The target is a glyoxalase-like domain protein from Planctomycetota: MKLHHIGVPVKEKMPDMMNFEPIKCWATDPETTPGRVEYLFFEPGSPITEPVTSVPHLAYRVDNFQEAIQGKQCVVGPMEVVPGLWIGFFWEDGNLIEYHEVPKA

The starting binder is a nanobody, numbered sequentially along its chain: QVQLVESGGGLVQAGGSLRLSCAASGSISSYLILGWYRQAPGKQRELVAAIYILSDRTYADSVKGRFTLSRDNAKNTVYLQMNSLKPEDTAVYYCNVERTREYWGQGTQVTVSS

Structure prediction before any mutation:
Amino acid sequence: MKLHHIGVPVKEKMPDMMNFEPIKCWATDPETTPGRVEYLFFEPGSPITEPVTSVPHLAYRVDNFQEAIQGKQCVVGPMEVVPGLWIGFFWEDGNLIEYHEVPKA
Amino acid sequence: QVQLVESGGGLVQAGGSLRLSCAASGSISSYLILGWYRQAPGKQRELVAAIYILSDRTYADSVKGRFTLSRDNAKNTVYLQMNSLKPEDTAVYYCNVERTREYWGQGTQVTVSS
Repeated sequence: MKLHHIGVPVKEKMPDMMNFEPIKCWATDPETTPGRVEYLFFEPGSPITEPVTSVPHLAYRVDNFQEAIQGKQCVVGPMEVVPGLWIGFFWEDGNLIEYHEVPKA
Repeated sequence: QVQLVESGGGLVQAGGSLRLSCAASGSISSYLILGWYRQAPGKQRELVAAIYILSDRTYADSVKGRFTLSRDNAKNTVYLQMNSLKPEDTAVYYCNVERTREYWGQGTQVTVSS
């Protein structure tokens, strides 16, 4: 399990953001920033709600989403954004944690 | 309607490098998946590298550490930097993007000789 990004919600869209249309969100690319920071702007009507829209989170890519989330307290999601792409947000030890799985090749 | 045009393929000696480019006719900032596939003669098309909706990158095991996928949103272009090329990398390389539907380029030939 490897840290993918540190998500930081912002109140305005930034010029270099990509549109994650199925979740009504714009995000910068953490690959291009020190510390893997991902700035996030959530459009009105996004399925991603508080606390995610106001609280920074740590995001982990996992190989098996259902195994990773067992016994954890979900606060947003879980949801299958597109086939094979899972995301969910959880409170763990006072931190907001995202797990996600991407489609297999 | 998105058109994709690949370039940068060619003939190269084993151990060499090539950089593939995929120019899109429209903005790439709202695609769900941006990636490269390849197909060798008589084989199924296989994923080489992709950027998914959450900015995750995935590489085929056979190319990890040798290939690097990148993008330039201002130029609507996706790149594949291919280093330490092997004869096994010989294939037609296709750019692929997915939004509401999939779009494919025409392909660019990469040939790696011994």

The site spans strands and loops, with a nonpolar patch around the target's Phe20 and Leu85 and a polar group formed by His4, Arg61 and His100. The binder meets it mainly through CDR2. All structures and binding effects here come from computation, not experiment. Each step alters the reference, the best design so far. Substituted residues belong to the binder, and their partners to the target.

## Step 1: Asp56Asn

Asp56 in CDR2 forms a salt bridge with the target's Arg61, hydrogen-bonds to His4 and His100, and touches Val102. What happens when the acid becomes an amide?

Result: Affinity is expected to fall, and no reliable pose emerges. Asparagine's different charge and hydrogen-bonding pattern may fit this spot poorly.

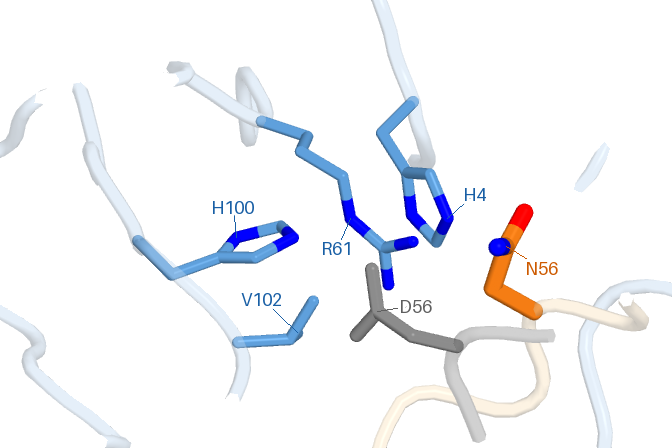
Asp56Asn beside His4, Arg61 and His100, with the old side chain gray, the new one orange and target residues blue. Here and below, any dashes link polar atoms that lie close in one sampled model; the discussion ignores those that don't recur across predictions.

## Step 2: Leu54Lys/Thr100Asn

Leu54 in CDR2 rests against the target's Phe20, Leu85 and His100, while Thr100 in CDR3 has no stable partner. How does this polar pair fare?

Result: It is expected to reduce affinity, leaving the pose uncertain. Lysine may be awkward among these particular neighbours, though the two effects cannot be separated.

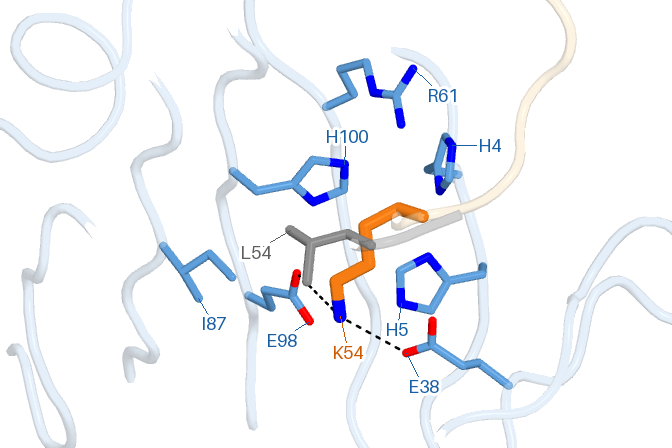
Leu54Lys with target Glu38, Arg61, Ile87 and His100.

## Step 3: Ile53Gly

Ile53 in CDR2 contacts the target's Phe20, Pro22 and Leu85. What does removing its side chain do?

Result: Predicted affinity hardly changes, and the reference stays. Gly53 only grazes Phe20 and Leu85, but the binder shifts. New contacts, including its Ser55 hydrogen-bonding to target Glu38, may offset the losses.

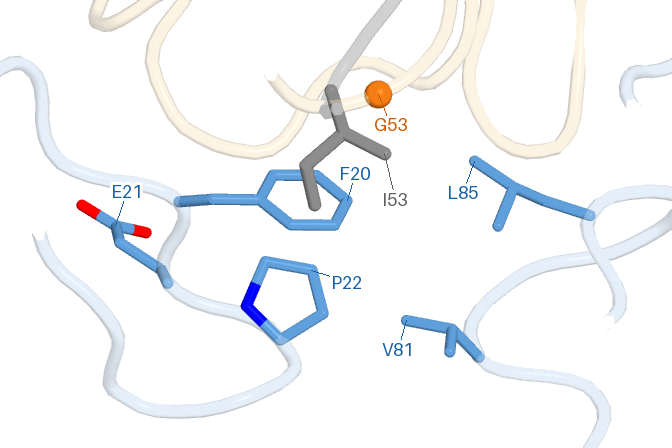
Ile53Gly near target Phe20, Pro22 and Leu85.

## Step 4: Leu54Ser/Asp56Gln

Leu54 covers the target's nonpolar patch, and Asp56 pairs with Arg61. What follows from shortening one and lengthening the other?

Result: Lower affinity is expected, with no dependable pose. Serine offers little packing surface and glutamine may be too long, so either could be responsible.

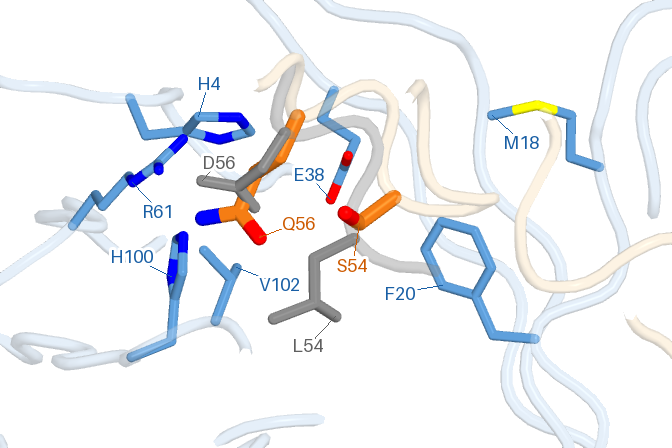
Leu54Ser/Asp56Gln laid onto the reference pose, near target Phe20, Arg61 and His100.

## Step 5: Ser29Asn

Ser29 in CDR1 makes a backbone-to-backbone hydrogen bond with the target's Asn19. Does its side chain matter?

Result: Affinity is expected to stay about level, so serine remains. Asn29 makes the same bond, probably because only backbone atoms are involved.

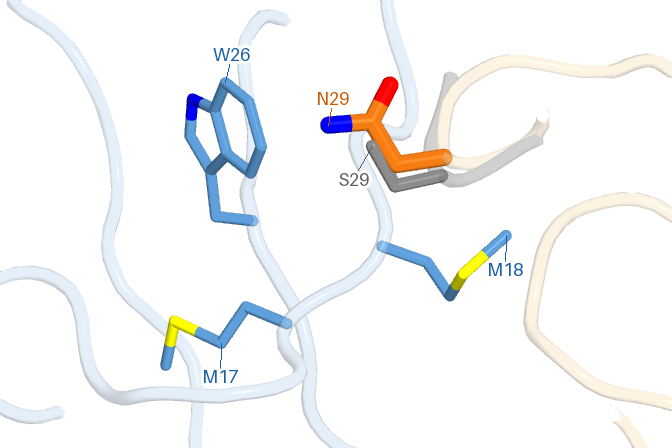
Ser29Asn near target Met17, Met18 and Trp26.

## Step 6: Ile53Leu/Thr100Asn

Ile53 lies against the target's Phe20, Pro22 and Leu85, and Thr100 has no lasting contact. What do two modest substitutions bring?

Result: They are expected to enhance affinity, and both enter the reference. In a shifted pose, Leu53 takes over the target's Leu85 and His100 from Leu54, and the binder's Leu32 gains Phe20. Asn100 still lacks a partner, suggesting leucine's shape is the likelier cause.

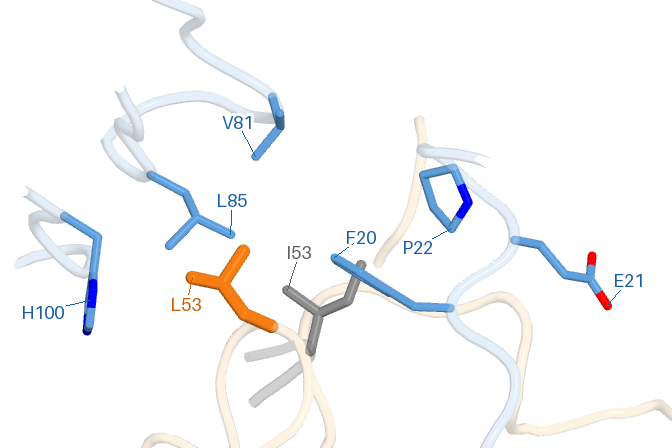
Ile53Leu among target Phe20, Leu85 and His100.

## Step 7: Tyr31Glu/Ile33Lys

In CDR1, Tyr31 brushes the target's Phe20, and Ile33 brushes Val82 and Pro103. Can these peripheral positions take charges?

Result: The pair is expected to reduce affinity, and the binder cannot be placed confidently. Charges may sit badly beside nonpolar partners, or disturb CDR1 itself.

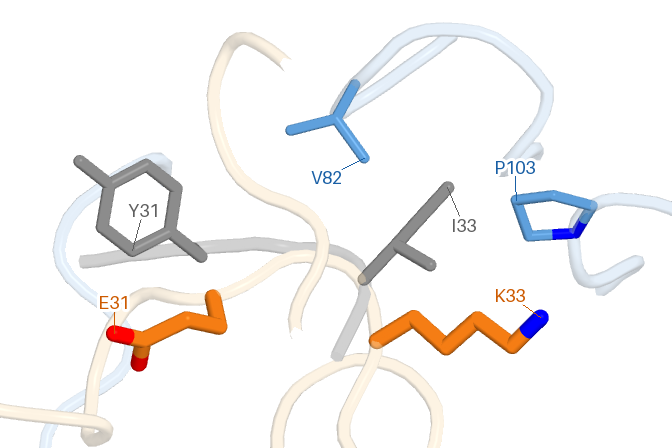
Tyr31Glu/Ile33Lys with target Val82 and Pro103.

## Step 8: Leu32Trp/Thr58Trp

Leu32 in CDR1 nestles among the target's Phe20, Pro22, Val81 and Val82. Thr58 in CDR2 hydrogen-bonds to Arg61. What do two large rings do here?

Result: A large loss of affinity is expected, with no trustworthy pose. Crowding at position 32, removal of Thr58's hydroxyl, or both could explain it.

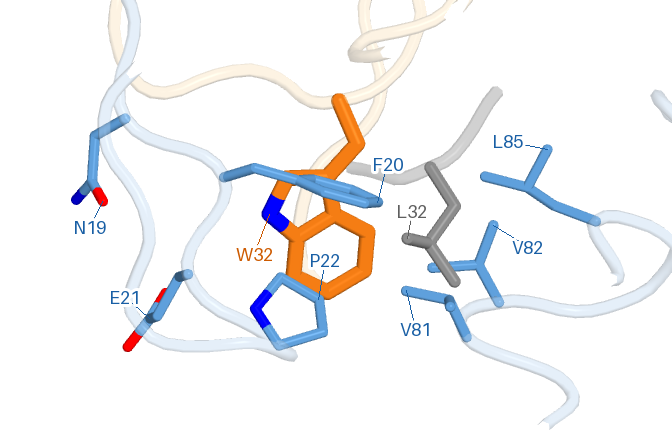
Leu32Trp near target Phe20, Pro22, Val81 and Val82.

## Step 9: Leu53Ile/Glu98Leu

Leu53 contacts the target's Phe20, Leu85 and His100. The binder's Glu98, in CDR3, skims Val82 and Pro83. How does this more hydrophobic combination do?

Result: Affinity is expected to drop sharply, and the pose is unresolved. Isoleucine may undo the earlier repacking, but this pair alone cannot apportion the loss.

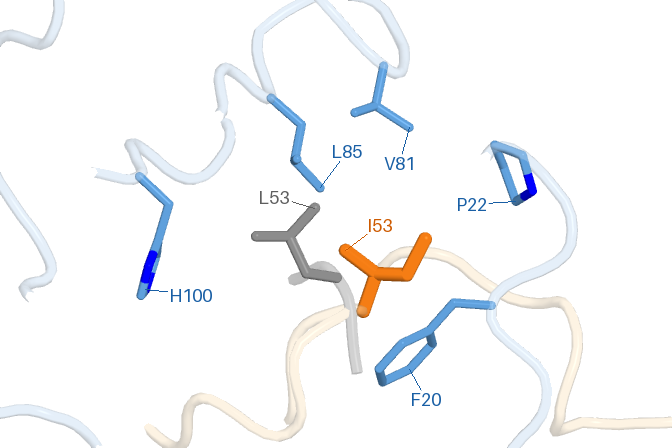
Leu53Ile near target Phe20, Leu85 and His100.

## Step 10: Leu53Ile

Leu53 has the same three partners. What does isoleucine do by itself?

Result: This is expected to reduce affinity, though less than in step 9, implicating Glu98Leu there too. Ile53 loses the target's His100, and the shifted binder's Leu32 loses Phe20 and Val81. Since Asn100 is still present, the comparison supports crediting leucine in step 6.

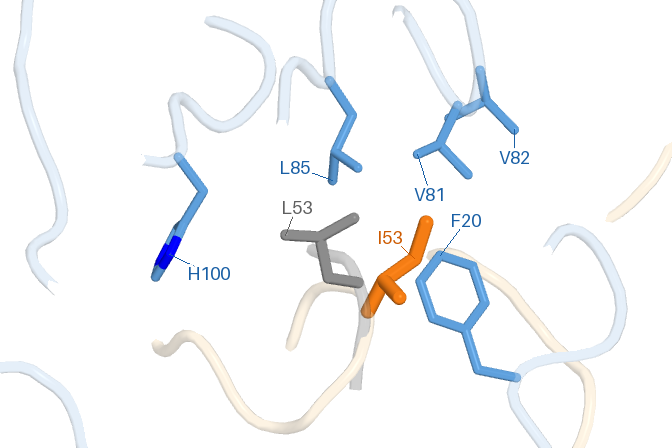
Leu53Ile with target Phe20, Val81, Leu85 and His100.

## Step 11: Leu54Lys

Leu54 now touches the target's Phe20 and Ala27. How does lysine fare in this setting?

Result: The substitution is expected to enhance affinity and joins the reference. Lys54 keeps both contacts, adds Leu40 and forms a salt bridge with Glu38. This design differs from step 2's only by Leu53, which probably positions lysine to pack its stem and pair its charge.

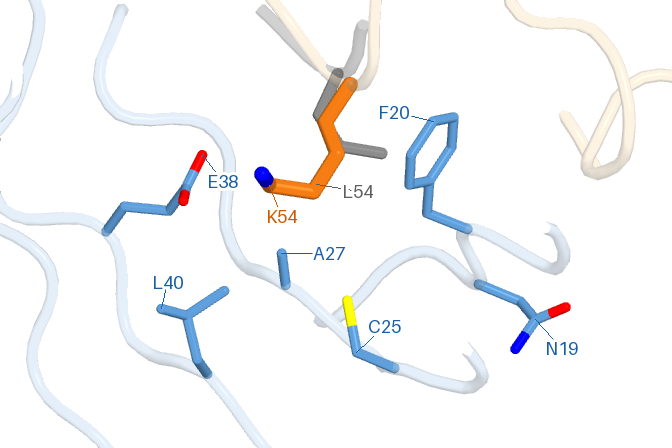
Leu54Lys among target Phe20, Ala27, Glu38 and Leu40.

## Step 12: Ile33Ser

Ile33 now leans on the target's Val82. Will a small polar residue serve?

Result: Much weaker binding is predicted, without a credible pose. One contact hardly explains so much; isoleucine may also support the binder's own structure.

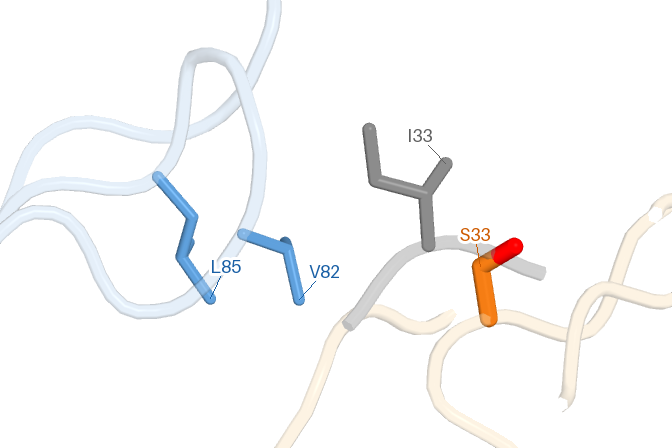
Ile33Ser beside target Val82 and Leu85.

## Step 13: Thr58Val

Thr58 hydrogen-bonds to the target's Arg61. What if a methyl replaces its hydroxyl?

Result: That is expected to reduce affinity greatly, and no firm pose is found. Valine has nearly the same shape, so the lost hydrogen bond is the likely cause.

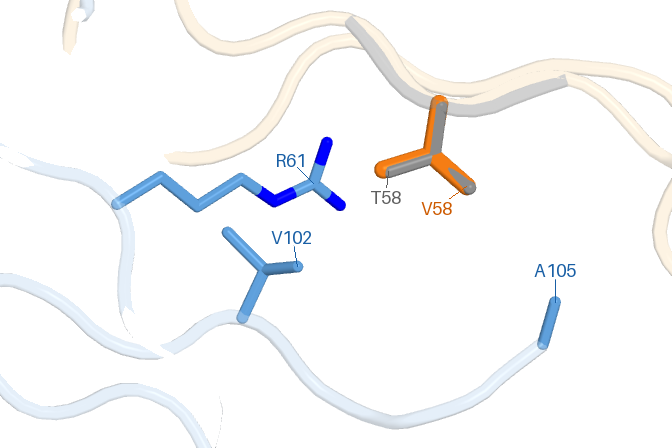
Thr58Val laid onto the reference pose, near target Arg61, Val102 and Ala105.

## Step 14: Lys54Met/Asp56Ser

Lys54 pairs with the target's Glu38 and touches Phe20, Ala27 and Leu40. Asp56 pairs with Arg61, touches His4 and hydrogen-bonds to His100. What happens without either charge?

Result: Higher affinity is expected, and both substitutions are carried forward. Met54 lies along the target's Met18, Asn19 and Phe20, while Ser56 hydrogen-bonds to Arg61 and His100. The binder's Leu53 gains Ile87, though Ile33 loses Val82. A closer fit may outweigh the two salt bridges.

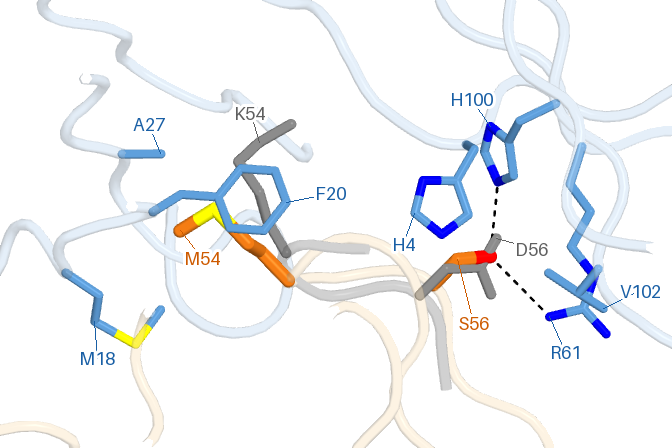
Lys54Met/Asp56Ser near target Met18, Phe20, Arg61 and His100.

## Step 15: Ser27Asn/Tyr52Trp

Ser27 in CDR1 has no regular partner, and Tyr52 in CDR2 contacts the target's Leu85, Val102 and Pro103. What do larger side chains bring?

Result: Expected affinity falls steeply. Trp52 keeps the same partners and Asn27 has none, so their own contacts do not explain it. Elsewhere, the binder's Ser29 and Ser30 both lose target Glu21, hinting that CDR1 is displaced.

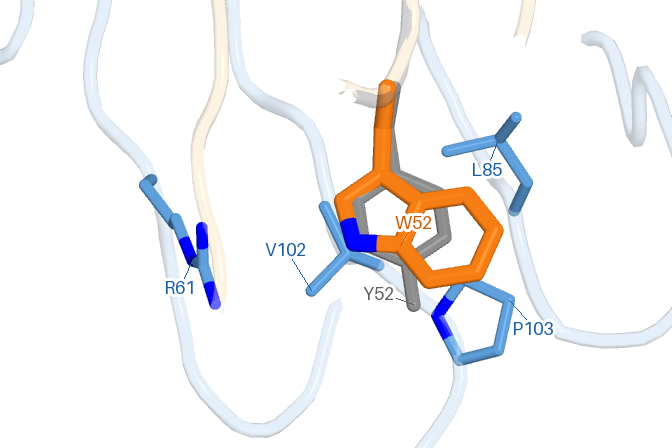
Tyr52Trp beside target Leu85, Val102 and Pro103.

## Step 16: Ser56Asp

Ser56 hydrogen-bonds to the target's Arg61 and His100. What does aspartate do alongside Met54?

Result: It is expected to reduce affinity, so serine stays. The salt bridge to Arg61 returns, but the binder's Leu53 loses target Ile87 and its Arg99 loses Pro22. The smaller serine may let CDR2 seat better.

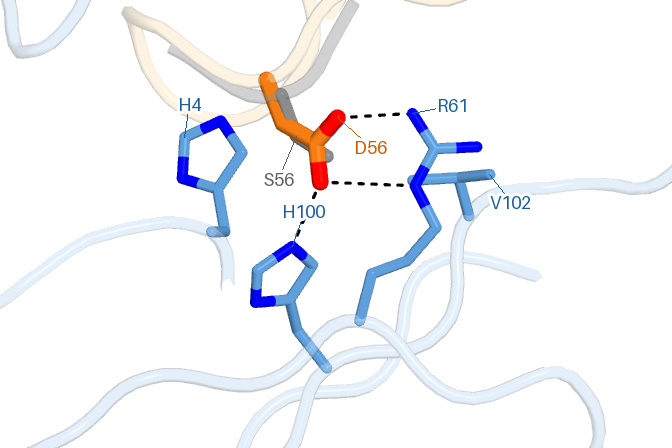
Ser56Asp among target His4, Arg61 and His100.

## What the target wants

The best design, from step 14, carries Ile53Leu/Leu54Met/Asp56Ser/Thr100Asn: QVQLVESGGGLVQAGGSLRLSCAASGSISSYLILGWYRQAPGKQRELVAAIYLMSSRTYADSVKGRFTLSRDNAKNTVYLQMNSLKPEDTAVYYCNVERNREYWGQGTQVTVSS

It is predicted to bind far more strongly than the start, with moderate confidence in its interface.

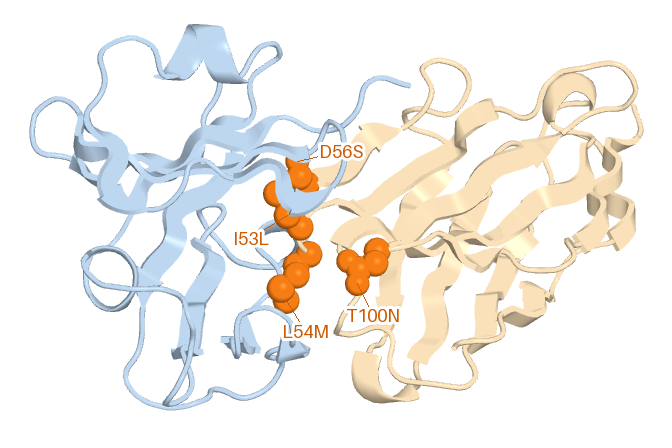
The final complex, with the target pale blue, the binder pale orange and side chains that differ from the start as orange spheres.

The predictions favor an interface carried by CDR2. On the nonpolar side, they favor binder Leu53 against target Leu85 and Ile87, with a long, flexible residue at 54 beside Phe20. Lysine helps there once Leu53 is present; methionine appears in the best design, but its own contribution is not isolated.

On the polar side, they favor small hydroxyl side chains, binder Ser56 and Thr58, facing target Arg61, with Ser56 also reaching His100. The binder's Arg57 pairs with target Asp29, although it is never varied.

They also favor keeping the binder's Leu32, Ile33, Tyr52 and Glu98, though only Ile33 is tested alone. They disfavor isoleucine at 53, amides at 56, serine at 33 and loss of the hydroxyl at 58, along with the combinations that add tryptophans or charge CDR1.